# A nanobody against an XRE-family regulator

Our target is an XRE-family DNA-binding transcriptional regulator from Saccharopolyspora, or possibly one domain of it.

Target sequence: MYPSLPKLHWNLRMVAAQRGVWKSVTLQNMLAARGHRYSAGKMSALWNGKFQTIKPDDLAALCVTLNCEIGELLSFEPAQTVEPGTRLSLGTTTRETQELSE

Starting nanobody, numbered sequentially rather than by an antibody scheme: EVQLVESGGGQVETGGSLRLSCQASGSWSSINQFAWFRQRPGKEREFVATIRRSDGSTTYGSSVKGRFTISRDNAKSTVYLQMNSLKPEDTAVYYCYANRSGVVSWGQGTQVTVSS

This is the structural model for those sequences.
């Protein structure tokens, strides 16, 4: 209903949990076993979704390691439009278009 | 901040059905993924089912596929787990789970007991 910016949701912990991976260190070890070494700080940021940027290679490493698709790790929620109908509990409907082509 | 409260647990006979509910308070629209997990006696917590809030897509654990159904009602801020054809091995504490852009919320759990 209300206007909002589009949202990206980080789902790493959910995807990991589906595969029985409950701890950041477990995932860190799984990644390292496949040649993807991360510092404890970076691993914590990924695990908790506390990053400002993420590299494509990190996304790929996670997908291979957890055997998942990128669309499981990231979910996109488009901006919720403020439709006149949704806010039209205020009574601004079809007739408004006729008057102005606003 | 999202709080999750489960209900609907209880005791049921083998072959019976039970419906769990998980009501979310707080920012429903900020949650993108809901799930149910369970912890059977003496076992690690395991995945049961998940549903994406936005499009309703679902995935199930192999041990429950075909018997359990996860659903959500956006208007009521509630996620459901319909459990059919229950077996004694379904006895567990069932936990509701929500993911909000990496921030995880867990419910306190509800006990399901399936008797022979």
């Amino acid at each position: 209903m209300y206007p909002s910016l589009p949202k990206l949701h980080w789902n790493l912990r959910m995807v990991a949990a589906q595969r029985g991976v409950w701890k950041s260190v477990t995932l860190q070890n799984m990644l390292a076993a496949r040649g993807h070494r991360y510092s404890a700080g970076k691993m914590s940021a990924l695990w908790n979704g506390k990053f400002q940027t993420i590299k494509p290679d990190d996304l790929a490493a996670l997908c291979v390691t957890l055997n998942c698709e990128i669309g499981e790790l990231l979910s996109f929620e488009p901006a919720q439009t403020v439709e006149p109908g949704t806010r039209l509990s205020l009574g601004t409907t079809t007739r408004e278009t006729q008057e102005l082509s606003e | 901040e999202v709080q999750l409260v489960e209900s609907g647990g209880g005791q049921v006979e083998t072959g019976g059905s039970l419906r769990l509910s998980c009501q979310a308070s707080g920012s429903w629209s900020s949650i993108n993924q809901f799930a149910w997990f369970r912890q059977r006696p003496g076992k690690e917590r395991e995945f049961v089912a998940t549903i994406r809030r936005s499009d309703g897509s679902t995935t199930y654990g192999s041990s429950v596929k075909g018997r359990f159904t996860i659903s959500r009602d956006n208007a009521k801020s509630t996620v459901y787990l319909q459990m059919n054809s229950l077996k004694p091995e379904d006895t567990a504490v069932y936990y509701c789970y929500a993911n909000r852009s990496g921030v995880v919320s867990w419910g306190q759990g509800t006990q399901v007991t399936v008797s022979s």

Every structure and outcome here comes from computation, and no affinity has been measured.

## CDR3 near target Asn11, CDR2 near target Glu77

We begin with N99L in CDR3, where the binder's Asn99 only grazes the target's Trp10, Asn11 and Met14. Predicted affinity is much higher, so we keep the mutation. Leu99 rests against Asn11 and Met14, probably because a nonpolar side chain fits this surface better than an amide.

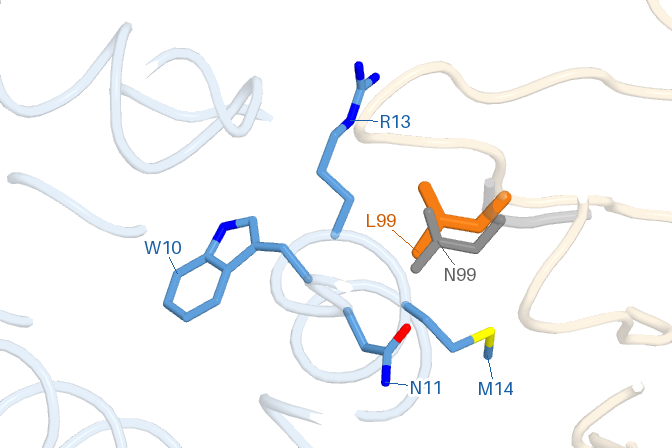
N99L, with the old side chain gray, the new one orange, and target Trp10, Asn11, Arg13 and Met14 blue. Throughout, dashed lines are the polar contacts of just the one model drawn; the text counts only contacts that most of the models share.

Next comes S54V in CDR2, where serine lies against target Glu77. This is expected to be a stronger binder and becomes the best design so far. Valine touches the same glutamate, perhaps covering its carbon stem better. Elsewhere, binder Asn32 gains a hydrogen bond to target His9, while framework Phe37 and Phe47 leave target Met14.

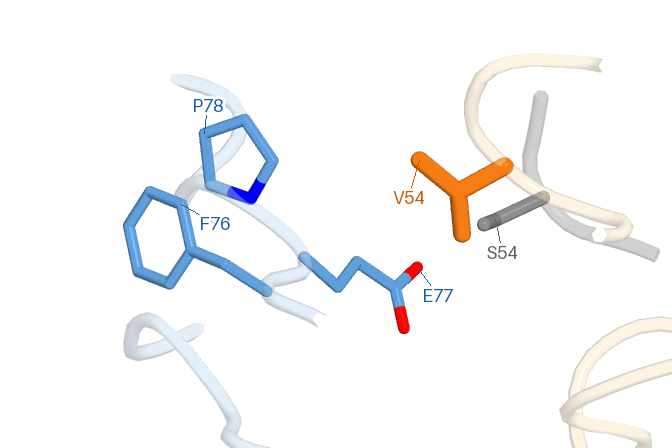
S54V beside target Phe76, Glu77 and Pro78.

With both mutations in place, we try L99W, replacing a leucine that now leans mainly on target Asn11. The result is a far poorer predicted binder. Tryptophan hydrogen-bonds to Asn11 and reaches target Arg13 and Met14, but binder Gly102 and Val104 lose their hold on Arg13. The large ring may crowd its own loop.

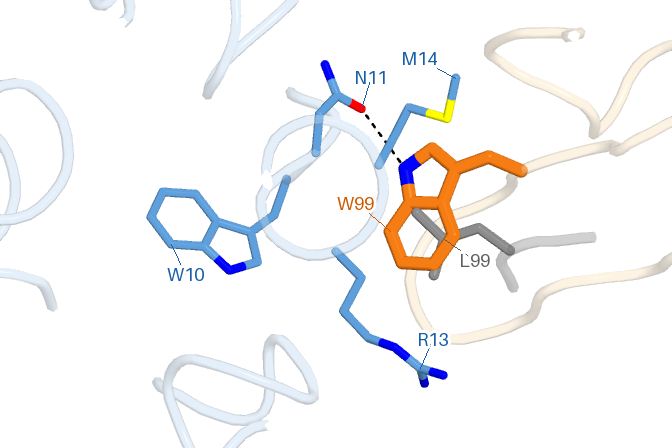
L99W among target Trp10, Asn11, Arg13 and Met14.

## The surfaces around target Met14 and Glu77

Q33M changes a CDR1 glutamine that sits against target Met14. It is predicted to weaken binding, so glutamine stays. Methionine contacts target Asn11 and Met14, while binder Arg52 comes away from target Ser75. This site may prefer a polar tip.

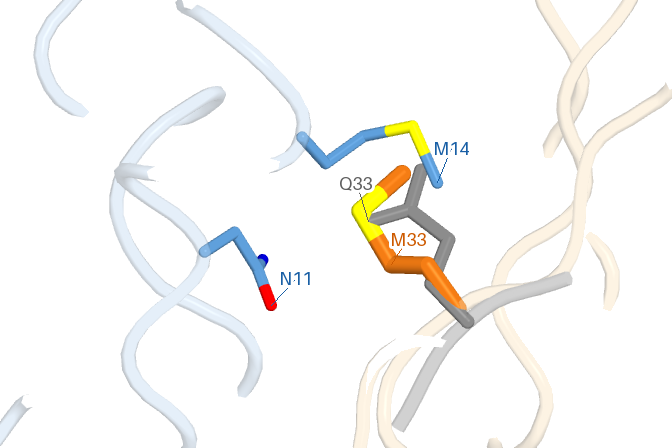
Q33M next to target Asn11 and Met14.

What about L99N, returning asparagine in place of the leucine on target Asn11? Predicted affinity is much lower. Asn99 hydrogen-bonds to Asn11 and touches target Met14, but binder Asn32 loses its bond to target His9. The new polar contact probably does not repay the cost of taking an amide out of water.

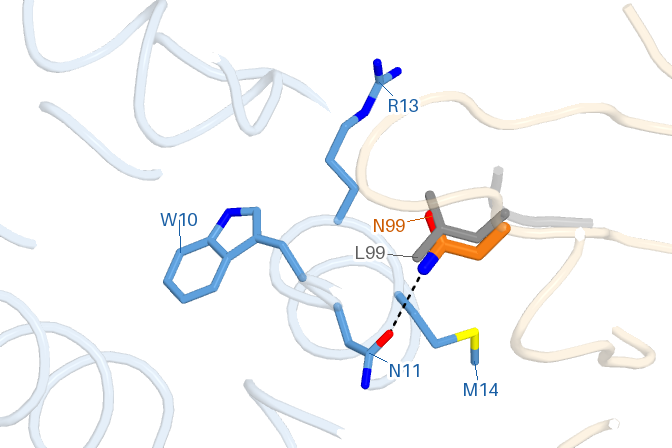
L99N with target Trp10, Asn11, Arg13 and Met14.

V54N puts an amide where valine meets target Glu77. We get a poorer predicted binder and retain valine. Asparagine still touches Glu77, so the contacts do not explain the difference, although valine also outdoes polar serine here.

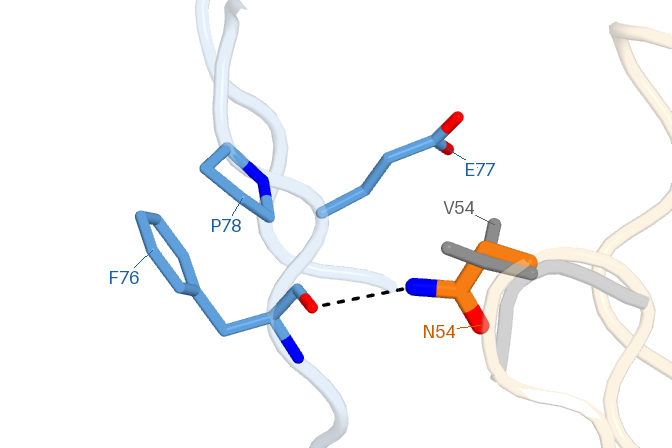
V54N near target Phe76, Glu77 and Pro78.

## Across the CDR loops

This step combines R52Y, R53P, Y97L and S101D. In CDR2, Arg52 hydrogen-bonds to the target backbone at Gly71 and Glu72 and touches Ser75, while Arg53 forms a salt bridge with target Glu77. In CDR3, Tyr97 lies on target Met14 and Ala17, and Ser101 brushes target Asn48.

The set is predicted to weaken binding greatly, and we discard it. The variant cannot be placed reliably, so its contacts are unknown. Losing both arginines is a plausible cause, but no single mutation can be blamed.

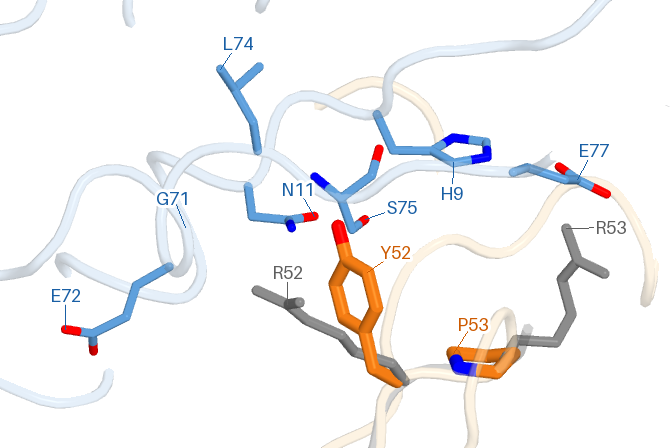
R52Y and R53P, laid onto the earlier design's pose, near target Gly71, Glu72, Ser75 and Glu77.

Now take N32L, F34Y, D55L and G102Q. In CDR1, Asn32 hydrogen-bonds to the target's His9, Asn11 and Trp10 backbone, and Phe34 grazes target Met14. CDR2's Asp55 has no lasting contact, and the backbone of CDR3's Gly102 bonds to target Arg13.

This variant is expected to be a much weaker binder. The nanobody shifts, and Leu32 touches His9 without any of asparagine's hydrogen bonds. Leu55 reaches target Pro78 and Gln102 adds contacts with target Trp10 and Asn48, but these apparently cannot compensate.

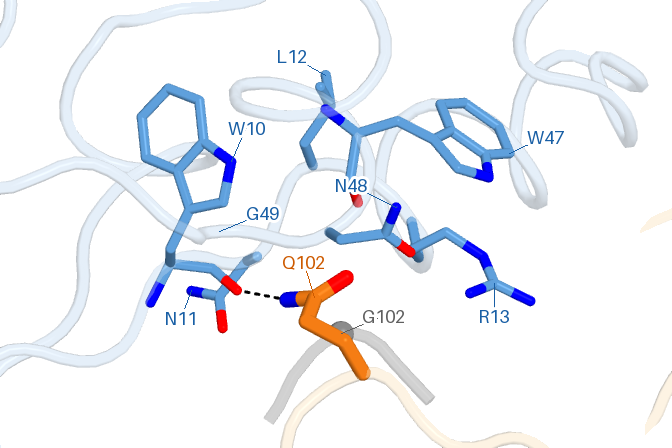
G102Q among target Trp10, Arg13, Trp47 and Asn48.

Returning to the best design so far, we make V54I, G56L and S57D in CDR2 and G102F in CDR3. Val54 contacts target Glu77, Gly102 bonds to target Arg13, and Gly56 and Ser57 have no stable partner. Predicted affinity is far lower, and no dependable arrangement emerges. Replacing glycines with bulky residues might distort the loops, though this step cannot isolate that.

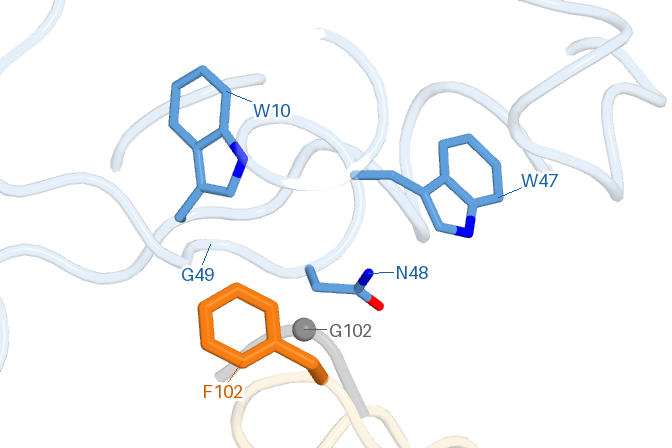
G102F beside target Trp10, Trp47, Asn48 and Gly49.

The next combination is I31V, Q33M, V54S and L99N. Binder Ile31 makes no consistent contact, while Gln33, Val54 and Leu99 meet target Met14, Glu77 and Asn11, respectively. It gives a much poorer predicted binder, which we set aside. The nanobody moves, Met33 and Asn99 touch Met14, and Ser54 stays on Glu77. Undoing both earlier gains probably contributes.

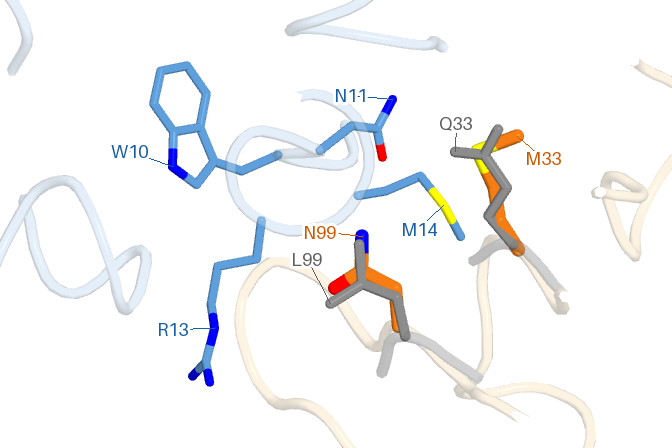
L99N and Q33M with target Trp10, Asn11, Arg13 and Met14.

Now consider F34L, R52K, R100S and S101T. Binder Arg52 holds the target's Gly71 and Glu72 backbone and rests on Ser75. Phe34 and Ser101 skim target Met14 and Asn48, respectively, and Arg100 has no regular partner.

Together they are predicted to strengthen binding, and we carry all four forward. Lys52 bonds to the target backbone at Gly71 and Leu74, while the other new residues touch little or nothing. Binder Gln33 gains a hydrogen bond to target Asn11, Leu99 reaches target Arg13, and Gly102 trades its Arg13 bond for a backbone-to-backbone bond with Asn48. The loops may simply sit better, but the credit belongs to the group.

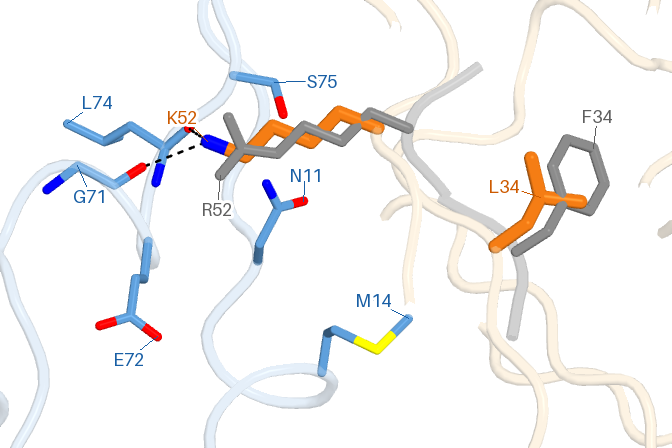
R52K and F34L near target Met14, Gly71, Glu72 and Leu74.

## The target stretch from His9 to Met14

In this new background we try L99N, with leucine now against target Asn11, Arg13 and Met14. The mutation is predicted to weaken binding sharply. Asn99 retains only Met14, the nanobody shifts, and binder Asn32 and Gln33 both lose hydrogen bonds. Leucine seems to help position CDR1.

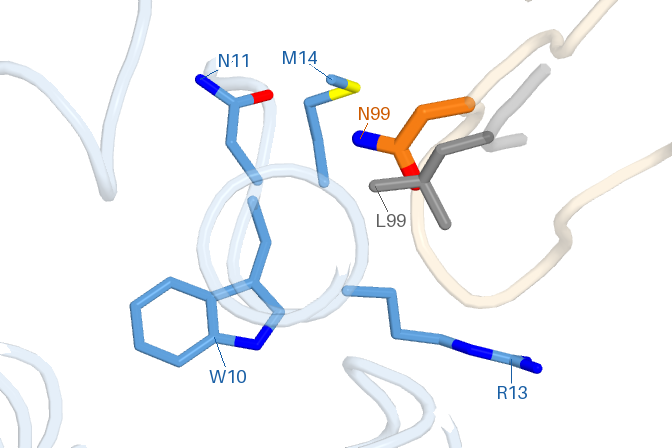
L99N facing target Trp10, Asn11, Arg13 and Met14.

N32K replaces the CDR1 asparagine that bonds to the target's His9, Asn11 and Trp10 backbone. We expect a far weaker binder. Lys32 merely leans on His9, and as the nanobody moves, Gln33 loses its bond to Asn11 and Lys52 its bond to target Leu74. Lysine is probably too long, and its charged tip cannot accept hydrogen bonds.

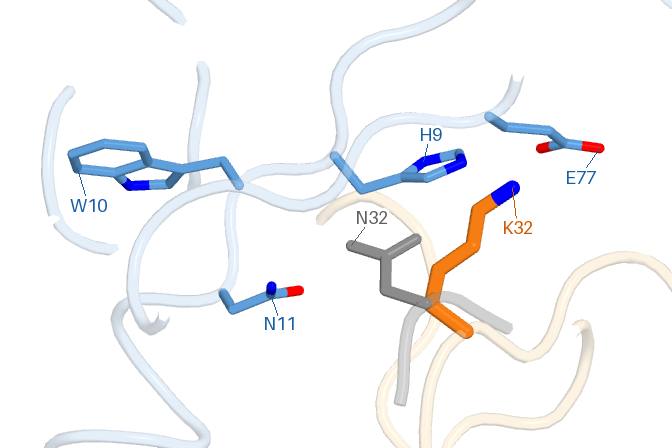
N32K beside target His9, Trp10, Asn11 and Glu77.

N32D gives that same asparagine site a negative charge at similar size. Predicted affinity is lower, so Asn32 remains. In a shifted pose, aspartate bonds to target Asn11 and Ser75 but no longer to His9 or Trp10. The site likely favors an amide, which both donates and accepts hydrogen bonds.

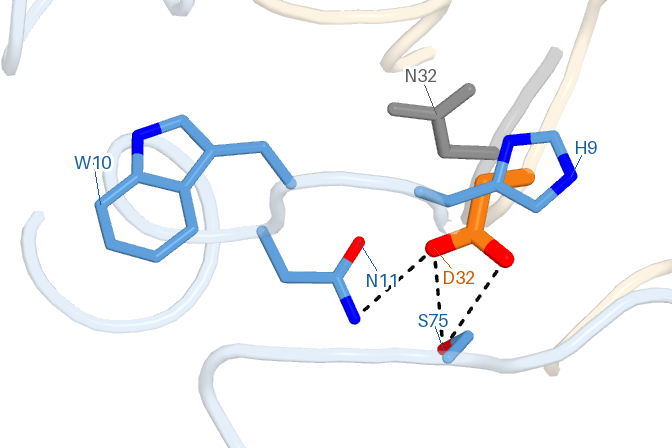
N32D with target His9, Trp10, Asn11 and Ser75.

We revisit Q33M, now that glutamine bonds to target Asn11 as well as touching Met14. It makes a poorer predicted binder. Methionine contacts both, and binder Thr50 reaches target Met14 and Gln18, but the hydrogen bond is gone. Again a polar tip seems preferable.

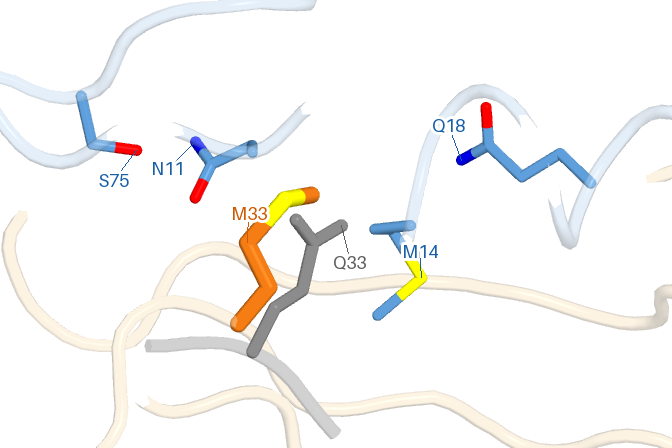
Q33M near target Asn11, Met14, Gln18 and Ser75.

## Loop contacts with target Glu77, Asn48 and Arg13

Here we combine L34H, V54A, G102M and V104T. Binder Leu34 grazes target Met14, Val54 rests on target Glu77, Gly102 pairs backbones with target Asn48, and Val104 lies against target Arg13. Predicted affinity is much lower, and we keep none of them. Without a trustworthy pose, we can only suspect lost valine packing or a strained CDR3.

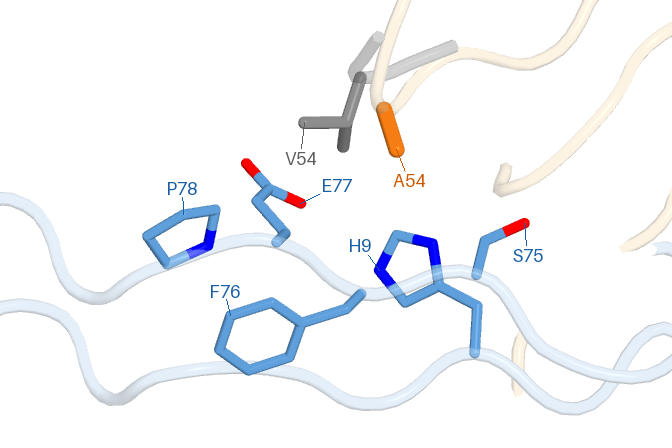
V54A beside target Ser75, Phe76, Glu77 and Pro78.

## What this target wants

The best design overall carries F34L, R52K, S54V, N99L, R100S and S101T. It is expected to be a much stronger binder than the start, and its interface is confidently modelled.

Final sequence: EVQLVESGGGQVETGGSLRLSCQASGSWSSINQLAWFRQRPGKEREFVATIKRVDGSTTYGSSVKGRFTISRDNAKSTVYLQMNSLKPEDTAVYYCYALSTGVVSWGQGTQVTVSS

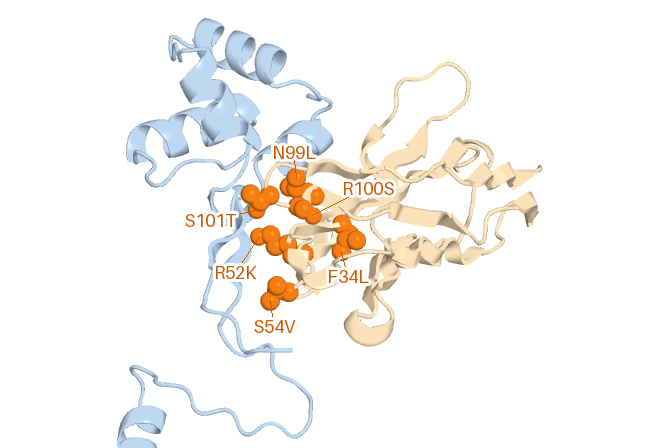
The final complex, target pale blue and binder pale orange, with side chains that differ from the start as orange spheres.

The predictions favor a medium-sized nonpolar side chain, leucine, at binder position 99, against target Asn11, Arg13 and Met14. Beside it they favor amides, with Asn32 and Gln33 hydrogen-bonding to the target between His9 and Asn11.

In CDR2, they favor valine over serine or asparagine at position 54, next to Arg53's salt bridge with target Glu77. The best design also uses Lys52 and Gly102 to hold the target backbone, and Phe37, Phe47, Tyr97 and Trp106 to cover the target from Met14 to Trp22, though none of these is tested alone.

The predictions disfavor asparagine or tryptophan at 99, a charge at 32 and methionine at 33. Every combination that replaces Gly102 also fares badly, so they suggest caution about adding bulk there.